# Side-chain swaps in a minibinder against FlhC

The target is FlhC, a flagellar transcriptional regulator from Burkholderiales: MSARSLLEDSRQIVKAIRMIELGARLQMLQSETNLPYERLLKLYKEVAGKSPSKGQLPFSTDWFMTWQPNIHASLFYNIHTYLMKSAPIDDSDAIVKAYELYTAEVKSYGVEPMLSLTRAWRLVRFIDSGLVTAMQCRRCKGQFINHPYELEDRFVCGLCEPPARAGKARKAGAIH

The starting design is a 75-residue helical minibinder: DEYEKLLEEFKEKLESMIEKIKDEEVKEVFKKTLKNVIESGSDNLKSMYFLVYKQIMTYELSMNPESEEVKKLFQ

Computed backbone of the complex, before any changes:
Amino acid sequence: MSARSLLEDSRQIVKAIRMIELGARLQMLQSETNLPYERLLKLYKEVAGKSPSKGQLPFSTDWFMTWQPNIHASLFYNIHTYLMKSAPIDDSDAIVKAYELYTAEVKSYGVEPMLSLTRAWRLVRFIDSGLVTAMQCRRCKGQFINHPYELEDRFVCGLCEPPARAGKARKAGAIH
Amino acid sequence: DEYEKLLEEFKEKLESMIEKIKDEEVKEVFKKTLKNVIESGSDNLKSMYFLVYKQIMTYELSMNPESEEVKKLFQ
């Protein structure tokens, strides 16, 4: 047993419960809480009514660079950055709050969120590690998610320079 | 019909948000972007309007955090 107080243990449990309610994968729970693995499993079953999904999370940085995921990721991250600057909030609590605000905003316009909580968390951790960055669009000045490369000709966001297929239905051409 | 009315209201909201932008260069970028969306013949105009909205909010969150648009997000 750590030397932590009952109050700190309670905060960790409440944090984990909220993450589970929002659909967090086990890897996020293990990373963002101090709870033992066996406690996380028990808590997950109690909250979600089932065991957590198994398997590796194949979240590459490339997914965040595709057109619509990039726009959704950029909105989420700007909300997260705003919260981190505006309040004395713990980083993982800011991820959860920013995700709640992001999903509420998207749903209020009748659009489905493209980010899961786990993907939103992975984005923040990718930025923390320098694998992706947020940079200012040269045209609209808004911050968007981009590669951490030095090449300045990639400083225009996907809304200001949309791909040729933007807004069109996907053609039948997928494998199978 | 009701769907077309909702689209018109969304367009008007975007136009209003754009007109409130103080940086004239940025305002012009968003005006052109919205015009291109309207003229594109998109199969899913609601989704395209949302993408314009989202990018305006990305700008406001980073460059104009005291705006009414940012305040509304946190209501």
């Amino acid at each position: 047993m750590s030397a932590r107080s009952l109050l700190e243990d309670s905060r960790q449990i409440v944090k984990a419960i909220r993450m589970i309610e929002l659909g967090a994968r086990l890897q996020m729970l293990q990373s963002e809480t101090n709870l033992p693995y066996e406690r996380l499993l028990k808590l997950y079953k109690e909250v979600a009514g089932k065991s957590p999904s198994k398997g590796q999370l194949p979240f590459s940085t490339d997914w965040f660079m595709t057109w619509q995921p990039n726009i959704h990721a950029s909105l989420f991250y700007n909300i997260h950055t705003y919260l981190m600057k505006s309040a004395p909030i713990d980083d993982s609590d800011a991820i959860v709050k920013a995700y709640e605000l992001y999903t509420a905003e998207v749903k209020s316009y009748g659009v489905e969120p493209m980010l899961s909580l786990t993907r939103a968390w992975r984005l923040v951790r990718f930025i923390d590690s320098g694998l992706v960055t947020a940079m200012q669009c040269r045209r609209c000045k808004g911050q968007f998610i981009n590669h951490p490369y030095e090449l300045e000709d990639r400083f225009v966001c996907g809304l200001c320079e949309p791909p040729a297929r933007a807004g069109k239905a996907r053609k039948a051409g997928a494998i199978h | 019909d009701e769907y077309e009315k909702l689209l018109e209201e969304f367009k008007e909201k975007l136009e209003s948000m754009i007109e409130k932008i103080k940086d004239e260069e940025v305002k012009e970028v968003f005006k052109k972007t919205l015009k291109n969306v309207i003229e594109s013949g998109s199969d899913n105009l609601k989704s395209m309007y949302f993408l314009v909205y989202k990018q305006i909010m990305t700008y406001e969150l980073s460059m104009n955090p005291e705006s009414e648009e940012v305040k509304k997000l946190f209501q």

The site combines a helical face of FlhC, including Trp67, Leu75, Tyr82 and Tyr109, with a cysteine-rich region around Cys140 and Leu159. The binder's third helix spans both, its second meets the cysteine-rich region, and its first and fourth rest on the helical face.

All structures here are computed, and every verdict on binding is a prediction from a modeled interface, not a measurement. Each candidate makes one swap in the current lead, initially the starting design.

## Helix 3 and the loop before it

Q55L is expected to give a weaker binder. The binder's Gln55, midway along helix 3, lies against FlhC's Cys140, Cys157 and Leu159. Leucine looks suited to those neighbors, yet the complex can no longer be modeled confidently. Glutamine's slender shape or polar tip may matter.

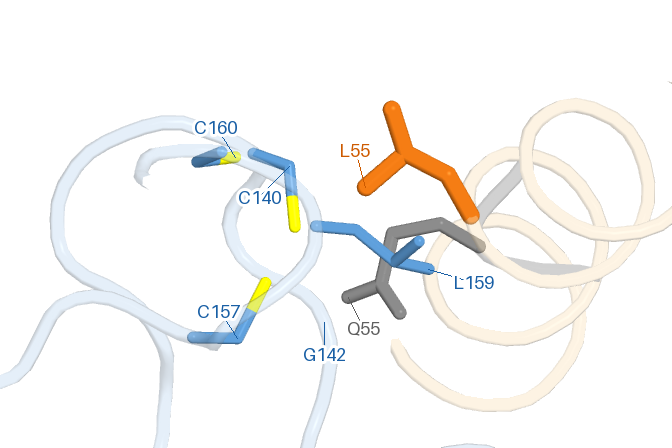
Q55L near FlhC's Cys140, Cys157 and Leu159, with the old side chain gray, the new one orange and target residues blue. The close-ups each come from a single predicted structure, whose polar contacts are dashed; some don't hold up in repeat predictions, and the text doesn't count them.

With D43E, the design is expected to bind about as well as before. Asp43, in the binder's loop, only grazes the target's Gly167 and Ala169, and the longer glutamate finds no lasting partner. Although the binder's Lys13 gains packing on FlhC's Tyr109, the current lead stays.

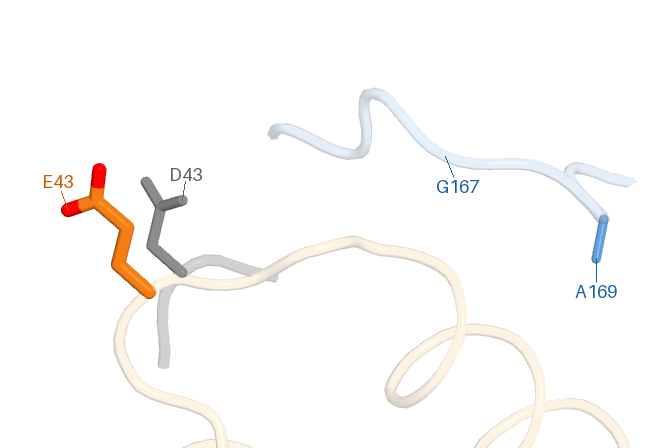
D43E beside the target's Gly167 and Ala169.

Y59R is expected to be a much weaker binder. The binder's Tyr59 rests on FlhC's Lys141, and with arginine there is no reliable docked arrangement. Replacing a ring with a positive charge next to a lysine plausibly costs packing and adds repulsion.

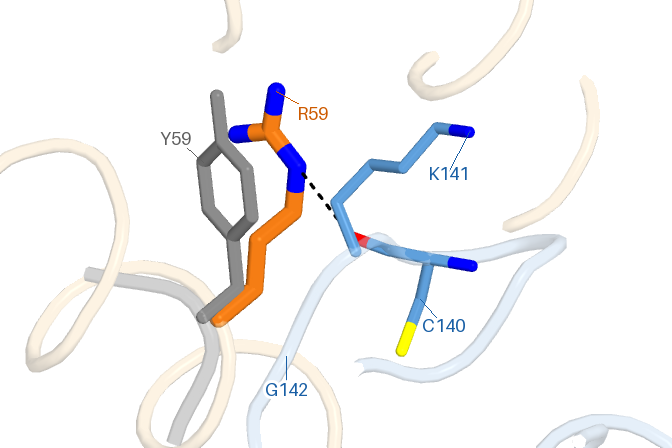
Y59R with FlhC's Cys140, Lys141 and Gly142.

Q55I also yields an expected weaker binder. Like leucine, isoleucine leaves the binder's placement uncertain. Both branch closer to the backbone than glutamine and lack its amide, so either shape or polarity could be responsible.

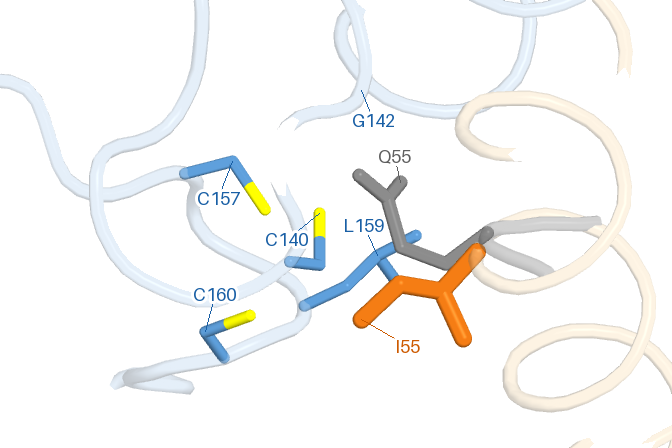
Q55I among the target's Cys140, Cys157, Leu159 and Cys160.

T58N is expected to make a much stronger binder. Thr58 of helix 3 sits against FlhC's Gly142 and Gln143. Asparagine reaches the helical face, touching the target's Ser74 and hydrogen bonding to Asn78 and the Leu75 backbone. Its amide can both donate and accept hydrogen bonds, which probably suits this polar spot. This candidate becomes the current lead.

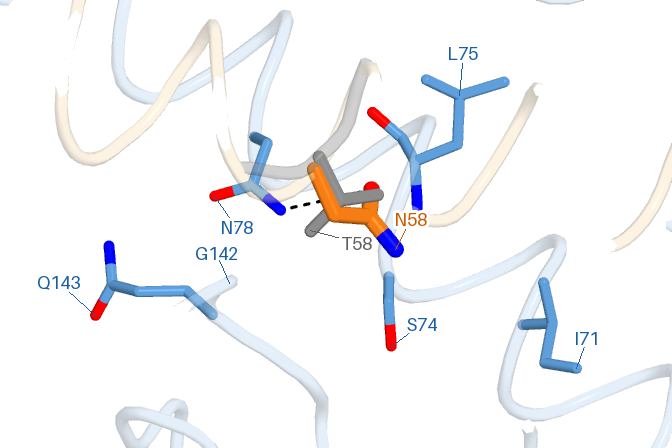
T58N with FlhC's Ser74, Leu75, Asn78, Gly142 and Gln143.

## Contacts along FlhC's helical face

A weaker binder is expected from K46G. The binder's Lys46, early in helix 3, hydrogen bonds to the backbone of FlhC's Gly110. Glycine keeps no steady contact, and its flexibility may also loosen the helix.

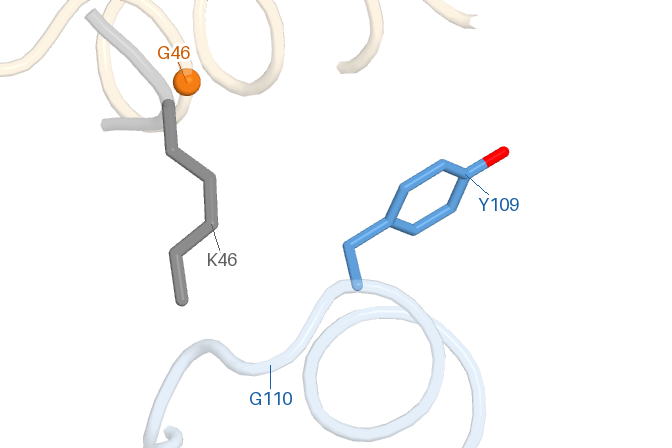
K46G beside the target's Tyr109 and Gly110.

L61I is expected to be a weaker binder too. Leu61, late in the binder's third helix, fits against FlhC's Asn78, Ile79 and Tyr82. Isoleucine keeps the others but loses Ile79, suggesting that where the side chain branches matters even at equal size.

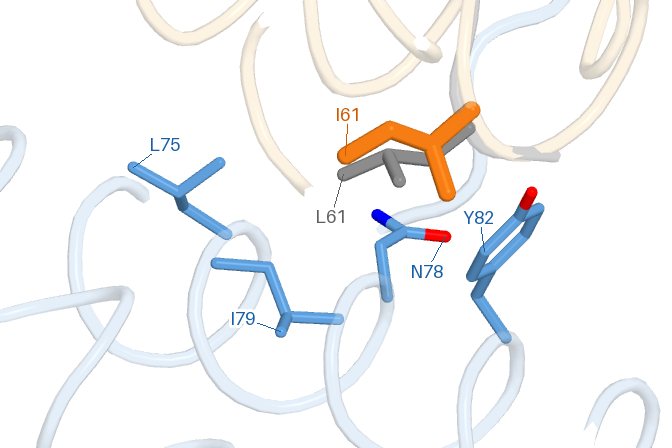
L61I against FlhC's Asn78, Ile79 and Tyr82.

For K46F, expected binding is essentially unchanged. Phenylalanine trades the hydrogen bond to FlhC's Gly110 for packing on Tyr109, while the binder's Asp43 settles against the target's Ala169. These gains may offset the loss, but the swap is not kept.

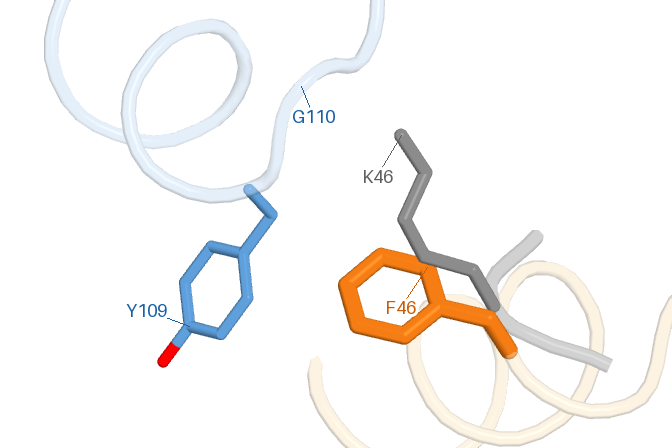
K46F near the target's Tyr109 and Gly110.

K46E is expected to produce a weaker binder. Glutamate cannot donate lysine's hydrogen bond and merely brushes FlhC's Tyr109. Taken together, the swaps suggest that position 46 needs some useful contact, whether polar or aromatic.

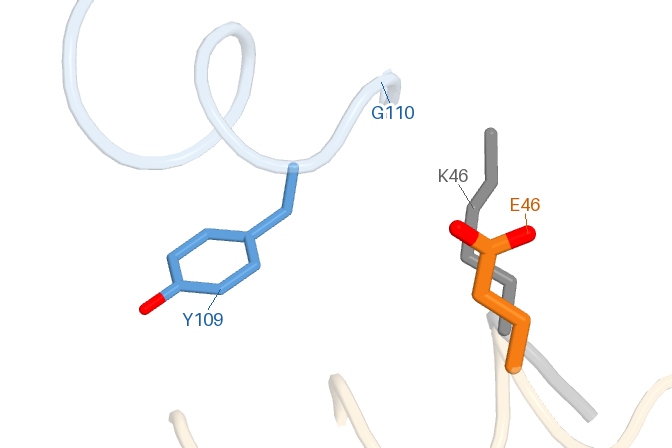
K46E alongside FlhC's Tyr109 and Gly110.

F74W makes what is expected to be a much weaker binder. Phe74, on the binder's fourth helix, nestles among FlhC's Ile79, Tyr82, Leu83 and Leu101. Tryptophan adds a hydrogen bond to Tyr82 but loses Ile79 and Leu101, and the binder's Lys13 loses its bond to the target's Tyr109. The larger ring system probably cannot seat in this hydrophobic pocket.

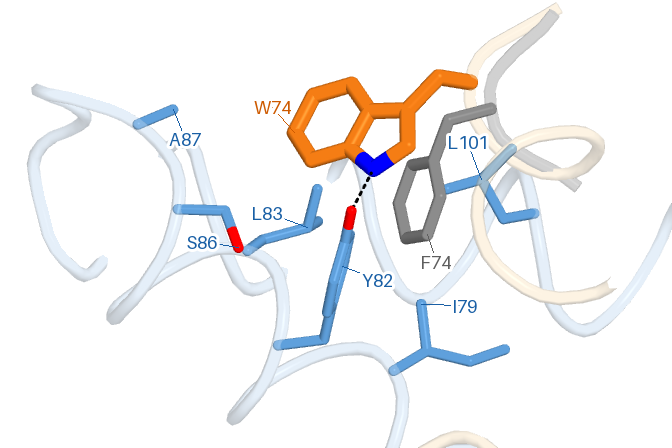
F74W with the target's Ile79, Tyr82, Leu83 and Leu101.

F50Y is expected to bind about equally well. Either ring at this helix 3 position covers FlhC's Val106, Tyr109 and Val111, so the hydroxyl seems tolerated. The binder's Lys46 loses its hydrogen bond and Gln55 its cysteine contacts, with little net effect. Phe50 stays.

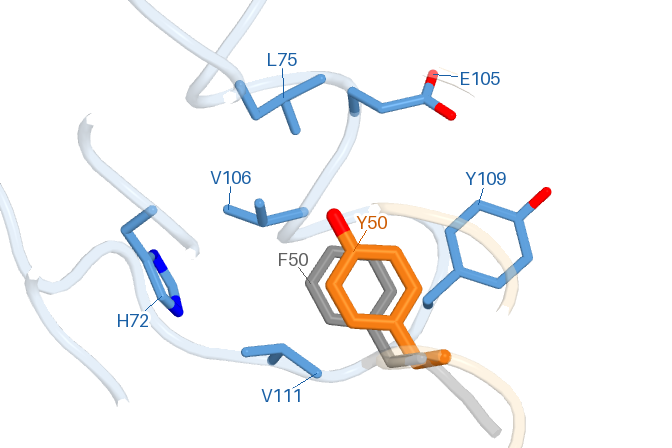
F50Y near FlhC's Val106, Tyr109 and Val111.

## The flanking helices

With V29D, a much weaker binder is expected. Val29 on the binder's second helix contacts FlhC's Arg139 and Cys140, and aspartate leaves no convincing model of the complex. A nearby arginine might invite a salt bridge, but valine probably supplies nonpolar packing that a charged group cannot.

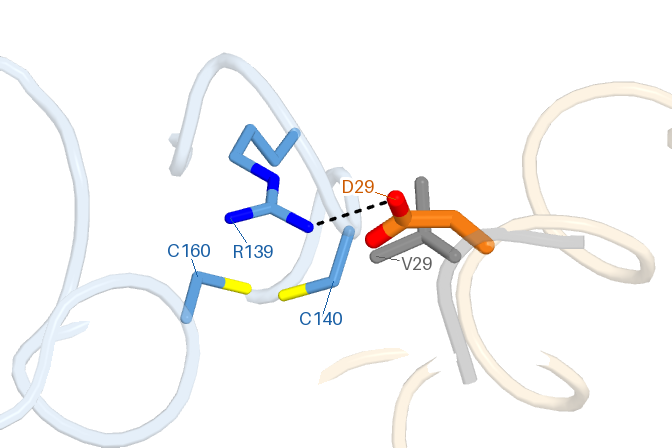
V29D beside the target's Arg139, Cys140 and Cys160.

F30I is expected to be a stronger binder. Phe30, also on helix 2, leans on FlhC's Cys140, which isoleucine only skims. The binder's Leu51 gains contact with the target's Leu159 as Thr33 and Val52 lose it, and Lys46 drops its hydrogen bond. A smaller residue may let the helices resettle, but the contacts do not clearly explain the gain. Ile30 joins Asn58 in the current lead.

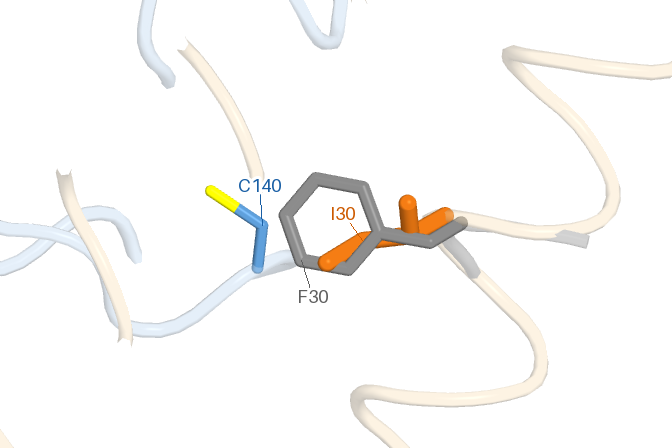
F30I next to FlhC's Cys140.

K13L gives an expected weaker binder. Lys13 on the binder's first helix hydrogen bonds to FlhC's Tyr109, whereas leucine offers only nonpolar contact with it. A long, polar side chain may better suit this edge of the interface.

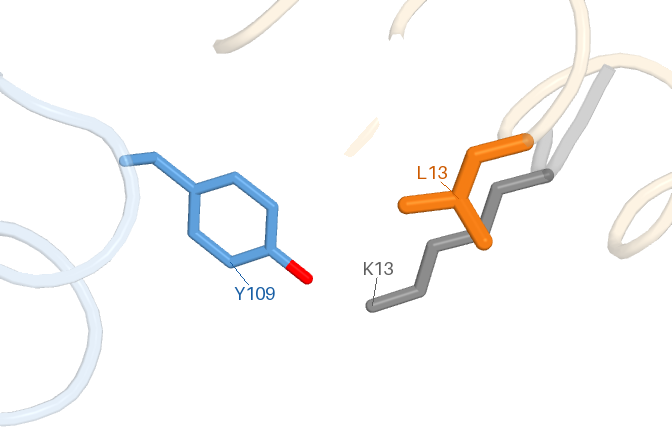
K13L beside the target's Tyr109.

## The middle of helix 3

Y59L is expected to be a much weaker binder. Leucine still touches FlhC's Lys141, but the binder's Ser62 loses a hydrogen bond to the target's Gln143 backbone. Added packing by the binder's Ile30 on FlhC's Cys140, and by Asn58 on Ser74, does not compensate. Since uncharged leucine suffers as arginine does, the missing ring is a likelier common cause than charge.

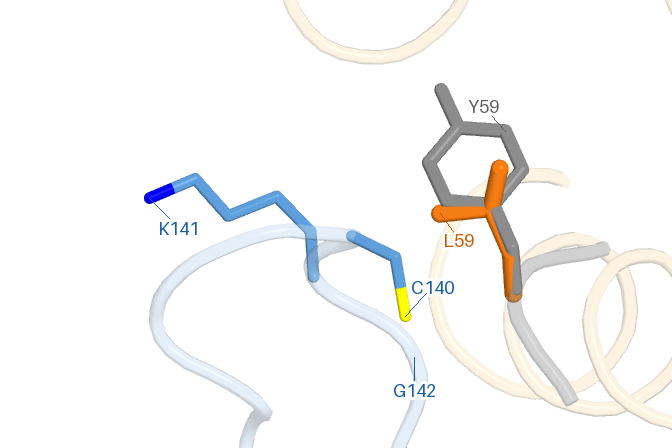
Y59L with FlhC's Cys140, Lys141 and Gly142.

From K54A, a stronger binder is expected. In the current lead, Lys54 contacts FlhC's Ile71 and Leu75 and hydrogen bonds to His72, while alanine keeps only Leu75. Elsewhere, the binder's Ser47 gains a hydrogen bond to the target's Gln68, Lys46 recovers its bond to Gly110, and Thr33 returns to Leu159. The binder's Lys13 loses its bond to FlhC's Tyr109, and Phe50 leaves Val111. Removing a bulky, charged side chain may let helix 3 seat better. Ala54 is carried forward.

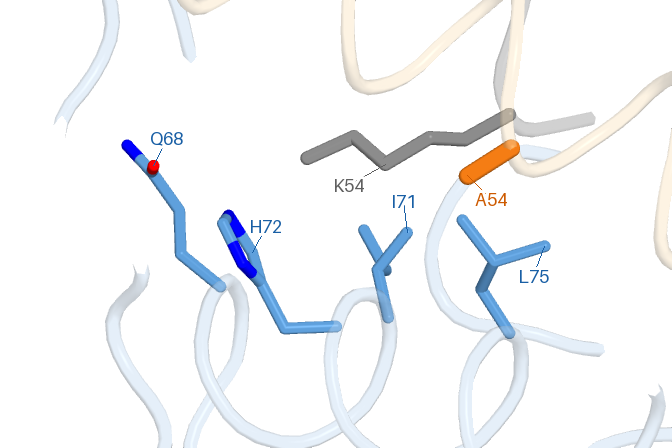
K54A facing the target's Gln68, Ile71, His72 and Leu75.

Y59F is expected to be neither a stronger nor a weaker binder. Phenylalanine lies on FlhC's Lys141 just as tyrosine does, supporting the inference that the ring matters more than the hydroxyl. The current lead keeps Tyr59.

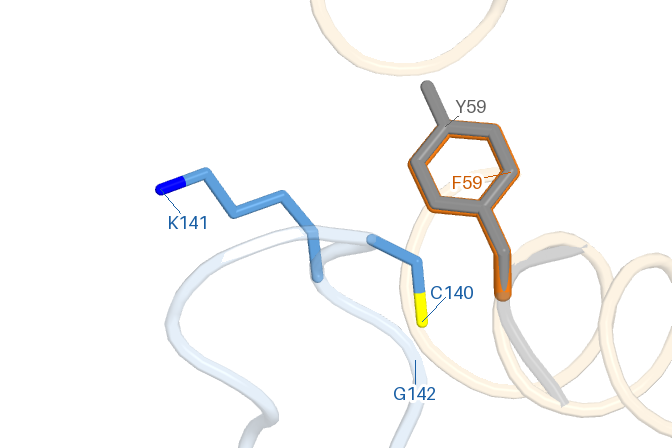
Y59F near FlhC's Cys140, Lys141 and Gly142.

## What FlhC wants from a binder

The best design combines T58N, F30I and K54A: DEYEKLLEEFKEKLESMIEKIKDEEVKEVIKKTLKNVIESGSDNLKSMYFLVYAQIMNYELSMNPESEEVKKLFQ

Its interface is modeled with confidence, and it is expected to be a much stronger binder than the starting design.

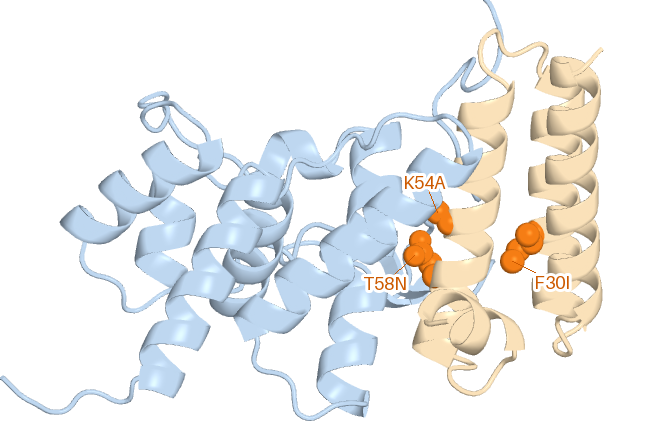
The final complex, with FlhC pale blue, the binder pale orange and side chains that differ from the start shown as orange spheres.

The predictions favor an interface carried by helix 3. Binder position 58 does well with asparagine, hydrogen bonding to FlhC's Asn78 and Leu75 backbone, and position 54 with a small alanine over Leu75. Aromatic rings suit position 50, by the target's Val106 and Tyr109, and position 59, on Lys141. Glutamine is preferred at 55 and leucine at 61, while 46 accepts lysine or phenylalanine.

On the flanking helices, the models favor Phe74 in FlhC's hydrophobic pocket and Val29 and Ile30 against its Cys140. Lysine beats leucine at 13, although its hydrogen bond is absent from the final model.

The predictions argue most strongly against tryptophan at 74, aspartate at 29, and arginine or leucine at 59. They also discourage leucine or isoleucine at 55, isoleucine at 61, and glycine or glutamate at 46.